# Minibinder redesign against a 4Fe-4S ferredoxin-type domain-containing protein from *Methanobacterium*

Target, the 4Fe-4S ferredoxin-type domain-containing protein (the sequence may be one domain of it): MDFEVVVDKEKCVGCGTCTYSCPKSGKVWNIGEKAVWCENGTENLEYCHRCANCVLACPQRAITISVS

Starting binder, 93 residues: GIKKIIDLLKLLKEGKLSMKERIDIYEEIHDLIDEEKDYEKLGEELVNFAKENLKEGEKVEKLYKALKAEGPMSKMSILMIIIHIVHLIQAQQ

The structures here are computer models, and every outcome is a computational estimate based on how the modelled interfaces score; no binding has been measured.

## Trial 1: E56K

The substitution is E56K, in a loop of the binder. It scores above the starting design, so K56 is carried forward as the reference.

Neither side chain has a steady contact with the target. The swap turns a negative charge positive, but it does so away from the modelled interface. The one change in contacts is at a distance: binder M19, on helix 2, now also touches target M1. That is too little to explain the gain, and the cause stays open.

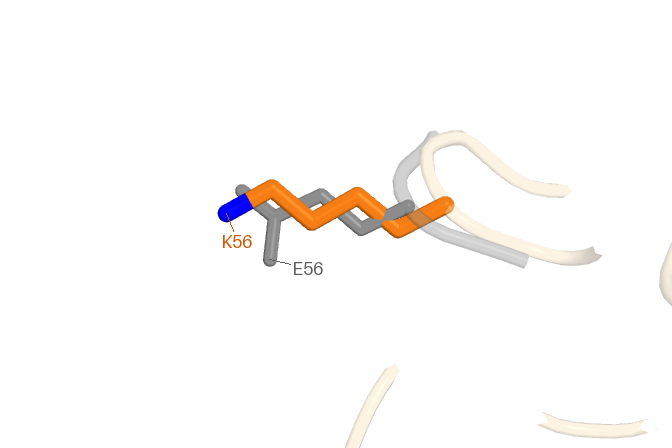
E56K on the binder, with the old side chain in gray and the new one in orange; target residues are blue in these close-ups, but none lies near enough to be drawn here. Here and below, any dashes link polar atoms that lie close in one sampled model; some don't hold up in repeat predictions, and the text doesn't count them.

## Trial 2: R22P

The substitution is R22P, on binder helix 2. It scores below the reference, which stays as it is.

In the reference, the R22 side chain hydrogen-bonds to the backbone of target R50 and C51 and rests against C51. P22 has no steady contact with the target. Nearby, binder M19 loses its contacts with target M1, I65 and V67. A likely reason is that proline cannot replace arginine's hydrogen bonds and also tends to disturb a helix, which would fit the losses at M19.

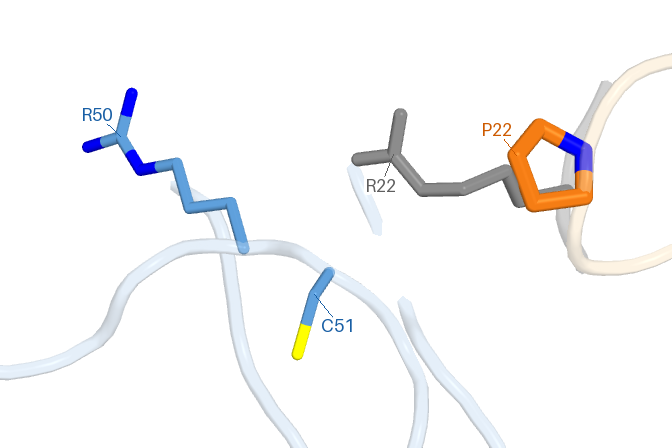
R22P on binder helix 2, beside target R50 and C51.

## Trial 3: I29L and L79K

Two substitutions are made together: I29L on helix 2 and L79K on helix 5. The pair scores far below the reference, and neither is kept.

I29 sits at the edge of the interface, only just reaching target L56. L79 is more engaged, lying against target P59. Neither new side chain is placed with confidence, so their new contacts cannot be read. Lysine puts a charge where a greasy side chain met proline, which may be part of the problem, but the trial cannot separate the two substitutions.

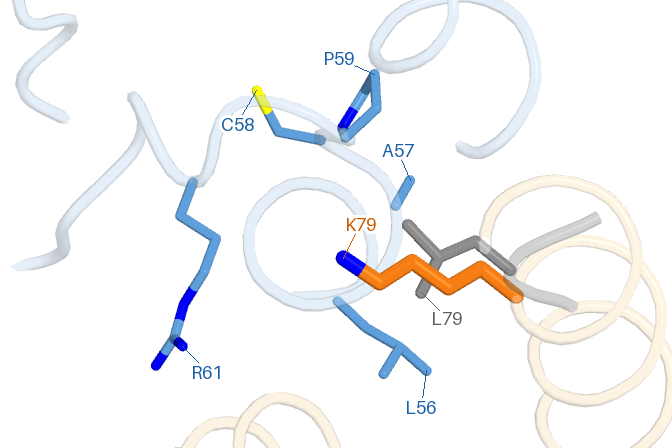
L79K on binder helix 5, near target L56, A57, C58, P59 and R61.

## Trial 4: I23Q and L79A

This trial joins I23Q on helix 2 with L79A on helix 5. It scores far below the reference, which is unchanged.

I23 lies against target A52 and I65. Q23 gives up A52, keeps I65, adds V55 and forms a side-chain hydrogen bond to the backbone of I65. At the other site, A79 loses P59 and has only marginal contact with L56 and A57. Elsewhere, binder Y26 gains V55, I83 gains N53 and H84 gains a hydrogen bond to Y20, while M19 loses M1 and V67.

The result is poor despite several new contacts. One plausible reason is that both substitutions reduce greasy surface, one by adding polarity and the other by removing bulk. How much each contributes is unknown.

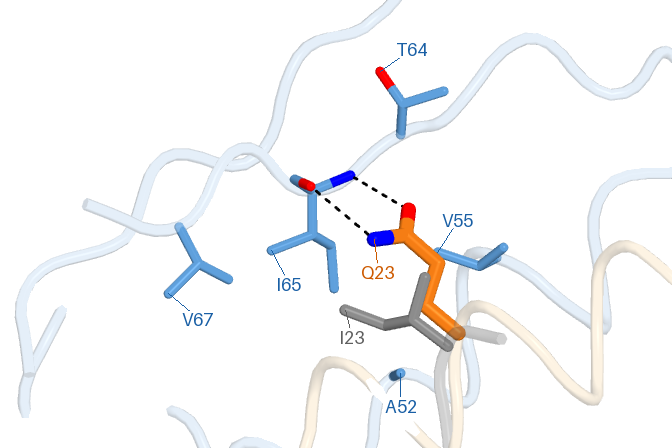
I23Q on binder helix 2, near target A52, V55, T64, I65 and V67.

## Trial 5: L79W, I82F and I83F

Three helix 5 residues become aromatic at once: L79W, I82F and I83F. The set scores far below the reference and is dropped.

Before the change, L79 touches target P59, I82 touches L56, and I83 nestles among Y20, S21, L56 and A57. None of the three new side chains has a confidently modelled position. All three are larger than the residues they replace, so crowding is a reasonable suspicion, though the model does not show which one causes trouble.

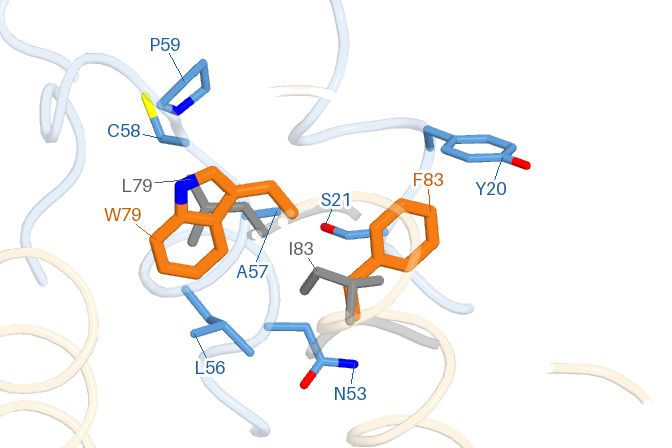
I83F and L79W on binder helix 5, near target Y20, S21, N53, L56, A57, C58 and P59.

## Trial 6: Y26F and I83L

The pair is Y26F on helix 2 and I83L on helix 5. It scores above the reference, and both substitutions are carried forward.

Y26 touches target A52 and L56 and hydrogen-bonds to N53. F26 keeps the two greasy contacts and loses the hydrogen bond, since it has no hydroxyl. L83 keeps Y20 and S21 but exchanges L56 and A57 for N53. Binder I23 also loses its contact with A52.

The contact list therefore gets no richer, yet the prediction improves. This suggests that the hydrogen bond from position 26 is dispensable when the two changes are made together. Neither change can be credited alone.

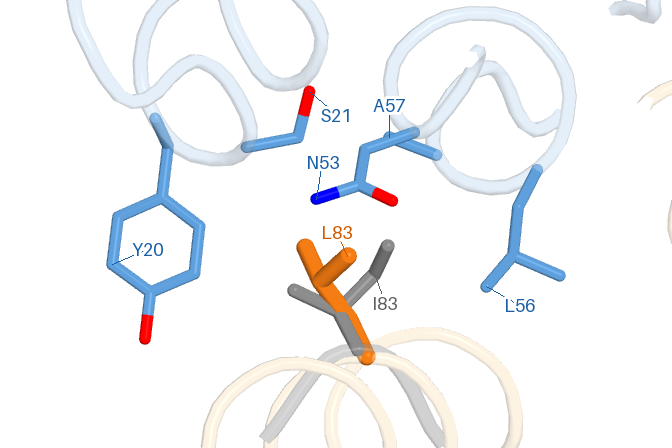
I83L on binder helix 5, near target Y20, S21, N53, L56 and A57.

## Trial 7: P72S

The substitution is P72S, in a binder loop. It scores level with the reference, which is kept with P72.

Neither proline nor serine has a steady contact with the target. The only recorded difference is that binder M19 loses target M1. With position 72 outside the modelled interface, a flat result is unsurprising.

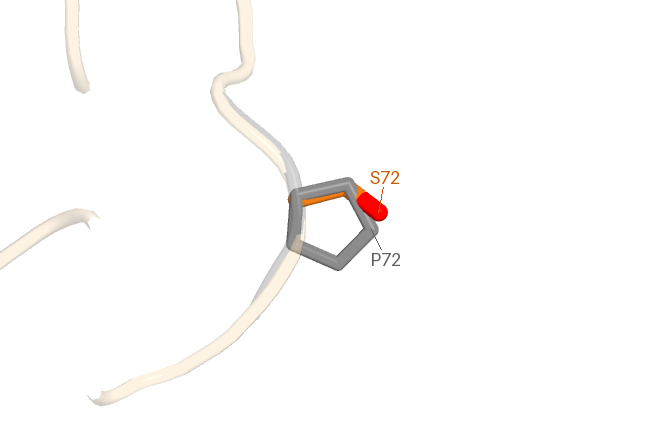
P72S in a binder loop, with no target residue near enough to be drawn.

## Trial 8: F26Y, L83I and V86I

Here F26Y and L83I restore two starting residues, and V86I is added on helix 5. The set scores below the reference and is not carried forward.

Y26 regains its hydrogen bond to target N53 and keeps A52 and L56. I83 returns to Y20, S21, L56 and A57. V86, which touches L56 in the reference, becomes an isoleucine with only marginal contact to N53 and L56. Binder I23 and I29 gain A52 and L56 respectively.

The drop agrees with the gain seen when F26 and L83 first came in together. V86I may add to it, as its extra bulk brings no firmer contact, but it is not tested by itself.

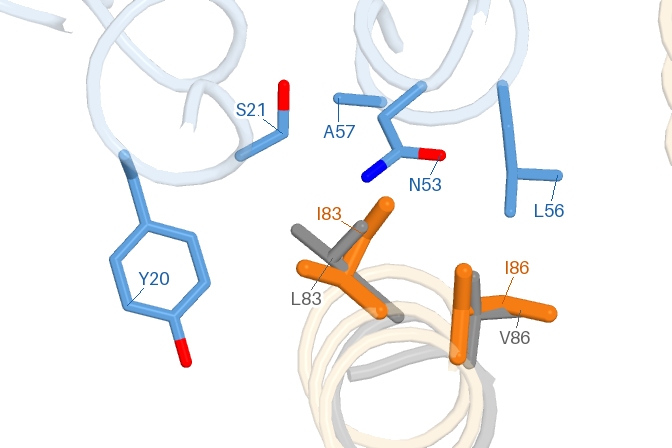
L83I and V86I on binder helix 5, near target Y20, S21, N53, L56 and A57.

## Trial 9: F26Y and D31P

Both substitutions are on helix 2: F26Y and D31P. Together they score below the reference, which still stands.

Y26 again hydrogen-bonds to target N53, and it touches V55 as well as A52 and L56. Binder I23 regains A52. The losses centre on target R61. D31 forms a salt bridge with it, whereas P31 hardly reaches it. Binder E27 also loses its salt bridge with R61, its backbone hydrogen bond to R61 and its contact with V55.

Proline has no charge to offer an arginine, so the weaker prediction plausibly reflects the lost charge pairing. F26Y may still contribute.

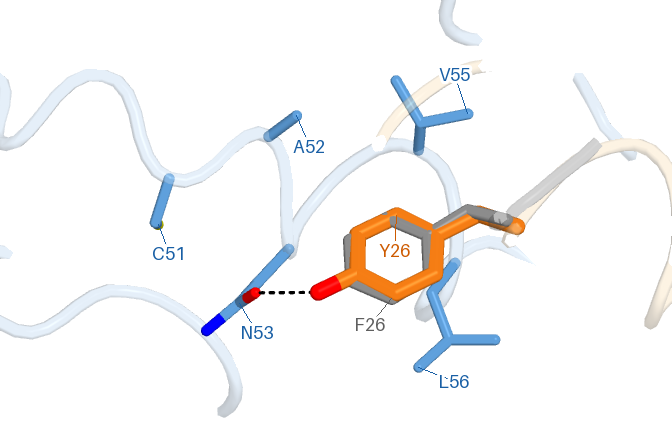
F26Y on binder helix 2, near target C51, A52, N53, V55 and L56.

## Trial 10: R22P

R22P is made again, now in the reference carrying F26 and L83. It scores far below that reference and is rejected.

In this background R22 touches target C51, with no hydrogen bond modelled. P22 has only a slight contact there. Binder M19 loses I65, and K75, over on helix 5, loses P59.

The substitution stands alone, so the predicted harm belongs to it. Proline's poor fit within a helix is a likely reason, since the losses extend beyond position 22.

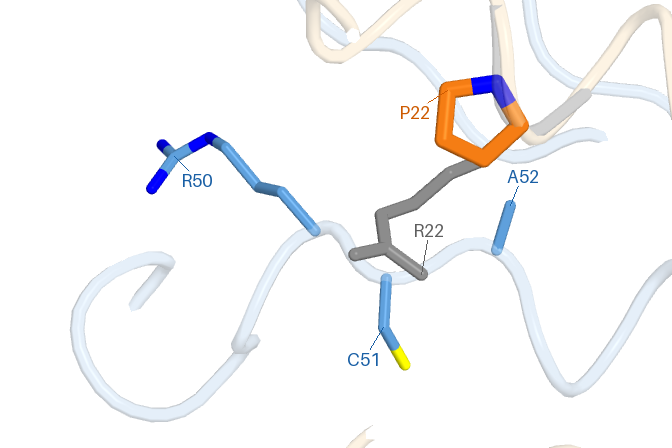
R22P on binder helix 2, near target R50, C51 and A52.

## Trial 11: M19F, L32A and P72S

This trial combines M19F and L32A on helix 2 with P72S in the loop. It scores above the reference, and all three substitutions are carried forward.

M19 already touches target M1, F3, R50, I65 and V67. F19 holds all five and adds A52. Binder K20 gains V67, while H87 loses S21. Positions 32 and 72 have no steady target contact before or after.

The broad aromatic face of F19 suits this largely greasy patch and may account for the gain. That remains an inference: L32A is never separated from it, although P72S made no clear difference alone in the earlier reference.

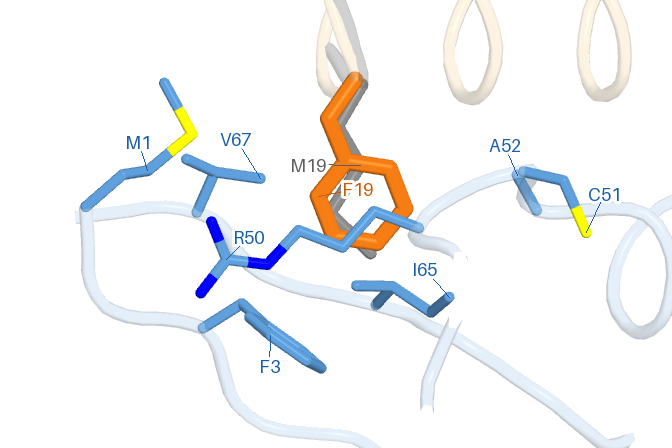
M19F on binder helix 2, near target M1, F3, R50, C51, A52, I65 and V67.

## Trial 12: F19M and F26W

F19M restores the starting methionine, and F26W enlarges the neighbouring aromatic site on helix 2. The pair scores far below the reference, which keeps both phenylalanines.

M19 loses target A52 but retains F3, M1, R50, I65 and V67. W26 looks well connected: it touches A52, V55 and L56, and its side chain hydrogen-bonds to the backbone of A52. Around it, however, binder E27 loses V55 and its backbone hydrogen bond to R61, and K20 loses V67. I23 gains A52, and L83 gains L56 and A57.

Tryptophan's size may disturb its neighbours more than its own contacts repay. The two substitutions are not separated.

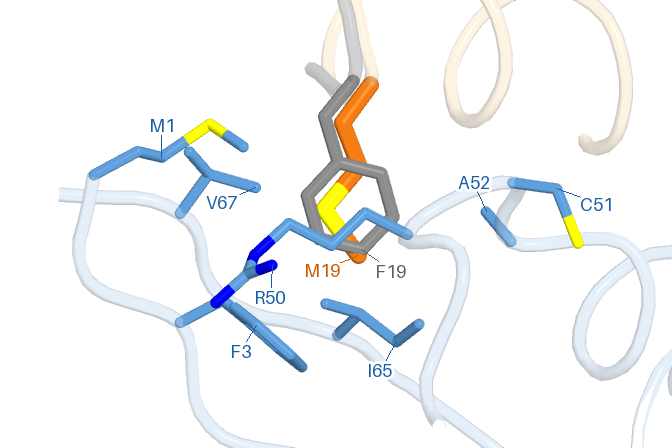
F19M on binder helix 2, near target M1, F3, R50, C51, A52, I65 and V67.

## Trial 13: F19H

The single substitution is F19H on helix 2. It scores far below the reference, so F19 remains.

H19 keeps target F3, R50 and V67 and gains a side-chain hydrogen bond to the backbone of R50. It loses M1, A52 and I65. Binder K20 also loses V67, while I23 gains A52.

Histidine is still aromatic, but it is more polar than phenylalanine. The likely lesson is that one hydrogen bond does not make up for the greasy contact lost here.

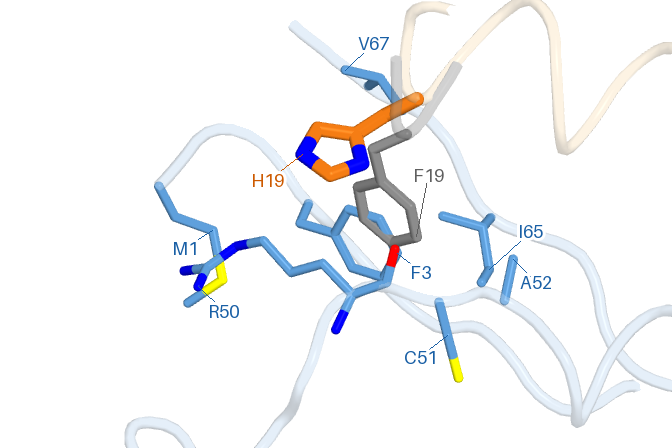
F19H on binder helix 2, near target M1, F3, R50, C51, A52, I65 and V67.

## Trial 14: M76F

The substitution is M76F on helix 5. It scores about the same as the reference, and M76 is retained.

M76 touches target T17 and P59. F76 keeps T17 and loses P59. Both side chains are large and greasy, which may be why this position tolerates the swap despite the lost contact.

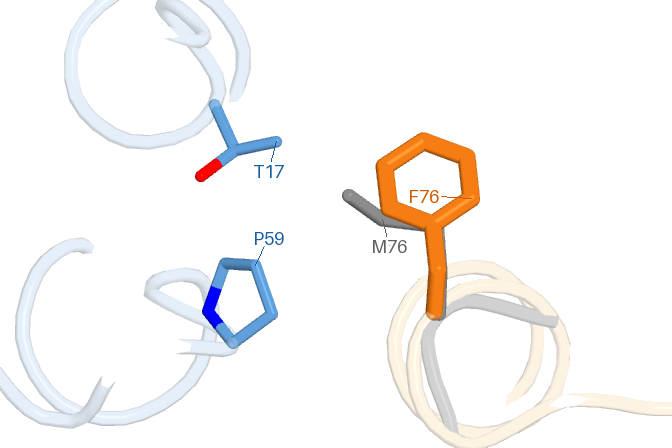
M76F on binder helix 5, near target T17 and P59.

## Trial 15: F19M, R22V and L79F

Three substitutions come together: F19M and R22V on helix 2, and L79F on helix 5. They score far below the reference, and none is kept.

M19 loses target M1 and A52. V22 loses the side-chain hydrogen bond to the backbone of R50 and makes only slight contact with C51 and A52. F79 leaves P59 and hardly meets L56. Binder K75 also loses both its hydrogen bond to the P59 backbone and its contact with that residue, and L83 loses Y20.

Valine cannot supply arginine's hydrogen bond, which offers one plausible reason. With losses at all three sites, the damage cannot be apportioned.

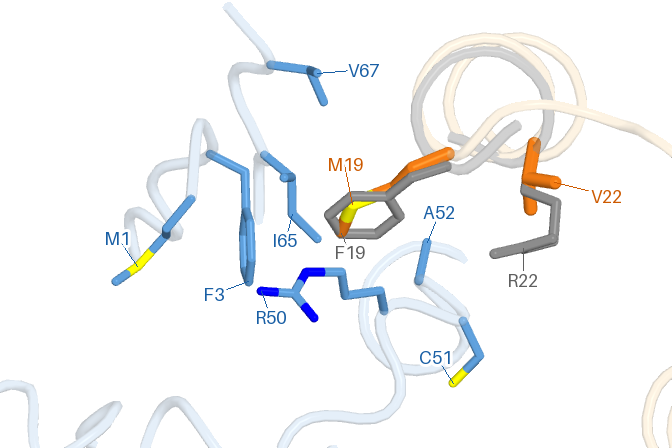
F19M and R22V on binder helix 2, near target M1, F3, R50, C51, A52, I65 and V67.

## Trial 16: F19M and Q90I

F19M on helix 2 is paired with Q90I near the end of helix 5. The result is below the reference, which does not change.

M19 again lacks target M1 and A52. Q90 hydrogen-bonds to N53, while I90 has only marginal contact with it. Binder L83 moves from Y20 and N53 to L56 and A57, and V86 loses L56.

Isoleucine is greasy and cannot replace glutamine's hydrogen bond to a polar asparagine. That may contribute, alongside the loss of F19.

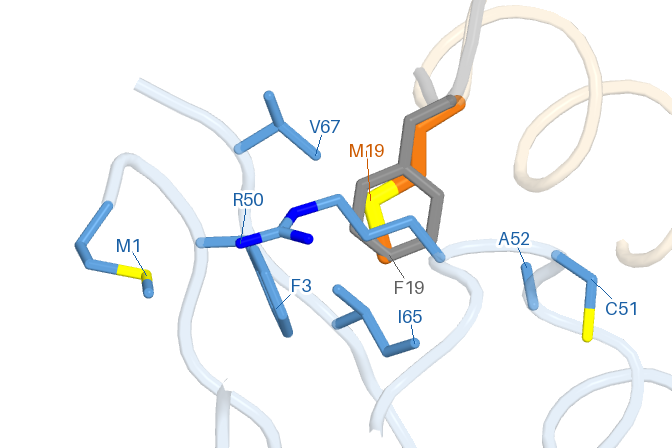
F19M on binder helix 2, near target M1, F3, R50, C51, A52, I65 and V67.

## Trial 17: I23L, E27R and D31F

The three substitutions, I23L, E27R and D31F, all fall on helix 2. Together they score far below the reference and are discarded.

I23 touches target I65. E27 touches V55 and binds R61 through both a salt bridge and a backbone hydrogen bond, and D31 adds a second salt bridge to R61. None of the replacements has a confidently modelled position.

Charge offers the clearest likely reason: E27R sets arginine against arginine, and D31F removes another negative partner. The share due to I23L is unknown.

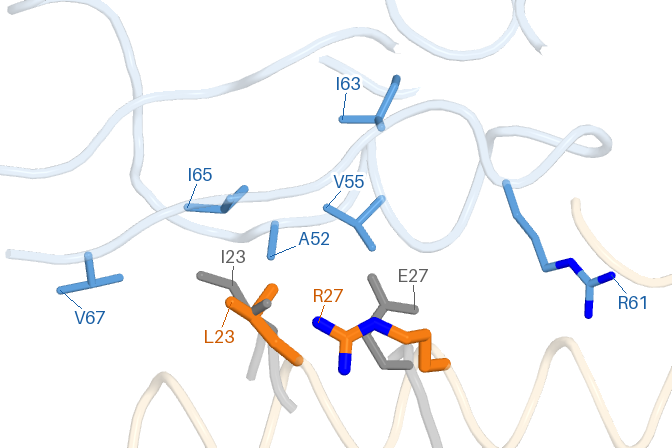
I23L and E27R on binder helix 2, near target A52, V55, R61, I63, I65 and V67.

## Trial 18: K75H

The substitution is K75H on helix 5. It scores level with the reference, so K75 stays.

K75 touches target P59 and its side chain hydrogen-bonds to the P59 backbone. H75 keeps the contact without the hydrogen bond. Binder M76 loses T17, and L83 gives up Y20 and N53 for A57.

The retained contact with P59 may be enough to hold the prediction steady, which would make the hydrogen bond helpful at most.

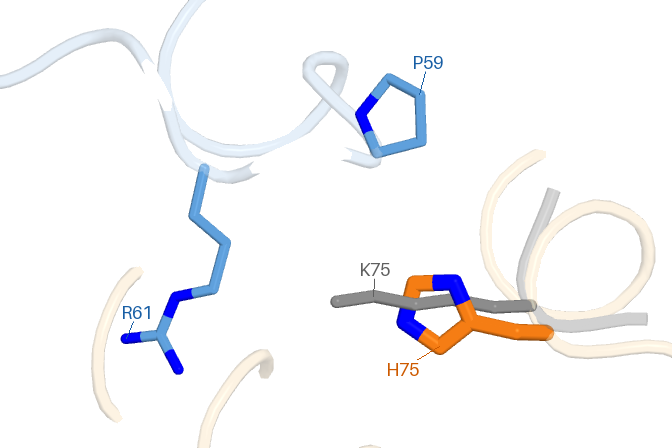
K75H on binder helix 5, near target P59 and R61.

## The final design

The best design is the reference set in trial 11. It carries M19F, Y26F, L32A, E56K, P72S and I83L, and its predicted score is far above that of the starting binder.

Final binder: GIKKIIDLLKLLKEGKLSFKERIDIFEEIHDAIDEEKDYEKLGEELVNFAKENLKKGEKVEKLYKALKAEGSMSKMSILMIILHIVHLIQAQQ

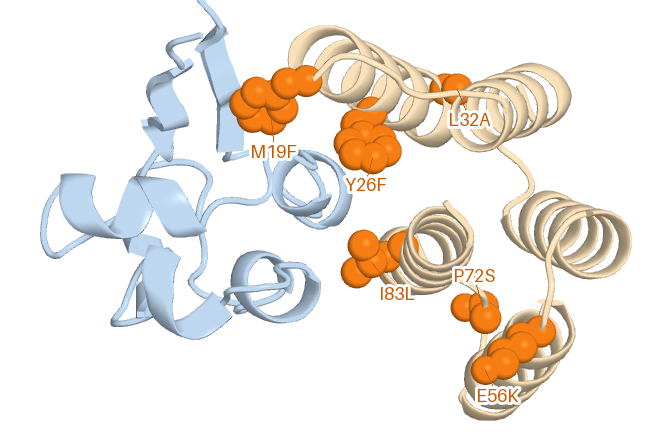
The whole final complex, with the target in pale blue, the binder in pale orange and the side chains that differ from the start as orange spheres.

## What this target wants from a binder

The predictions favor two binder helices, 2 and 5, that join greasy contacts to a few well-placed polar ones.

Position 19 faces target M1, F3, R50, A52, I65 and V67. A large, greasy side chain suits it: phenylalanine is in the best design, and histidine alone is far worse. Methionine served the earlier designs, but every return to it came with other changes. Position 26 belongs against A52 and L56. Phenylalanine is favored there over tyrosine or tryptophan, though always in combination, and gaining a hydrogen bond did not rescue either alternative.

Position 22 wants arginine, which can reach the backbone of R50. Proline is the clearest thing to avoid, as it fails alone in two backgrounds. Near R61, the negative side chains E27 and D31 look worth keeping. H30 and D34 also contact R61 in the model, but neither was varied.

On helix 5, leucine at 79 touches P59. Lysine, alanine, tryptophan and phenylalanine all appear in poor combinations, so leucine is the safe choice, not a proven optimum. Leucine at 83 is favored alongside F26, and Q90 is a sensible partner for N53. Positions 75 and 76 are more forgiving: K75H and M76F each leave the prediction about level.

Contacts are a guide, not a tally. E56K improves the prediction without touching the target, and some substitutions that gain contacts still score worse. The safest course is to preserve the greasy core and the negative charges facing R61, keep proline out of helix 2, and test bundled changes one at a time.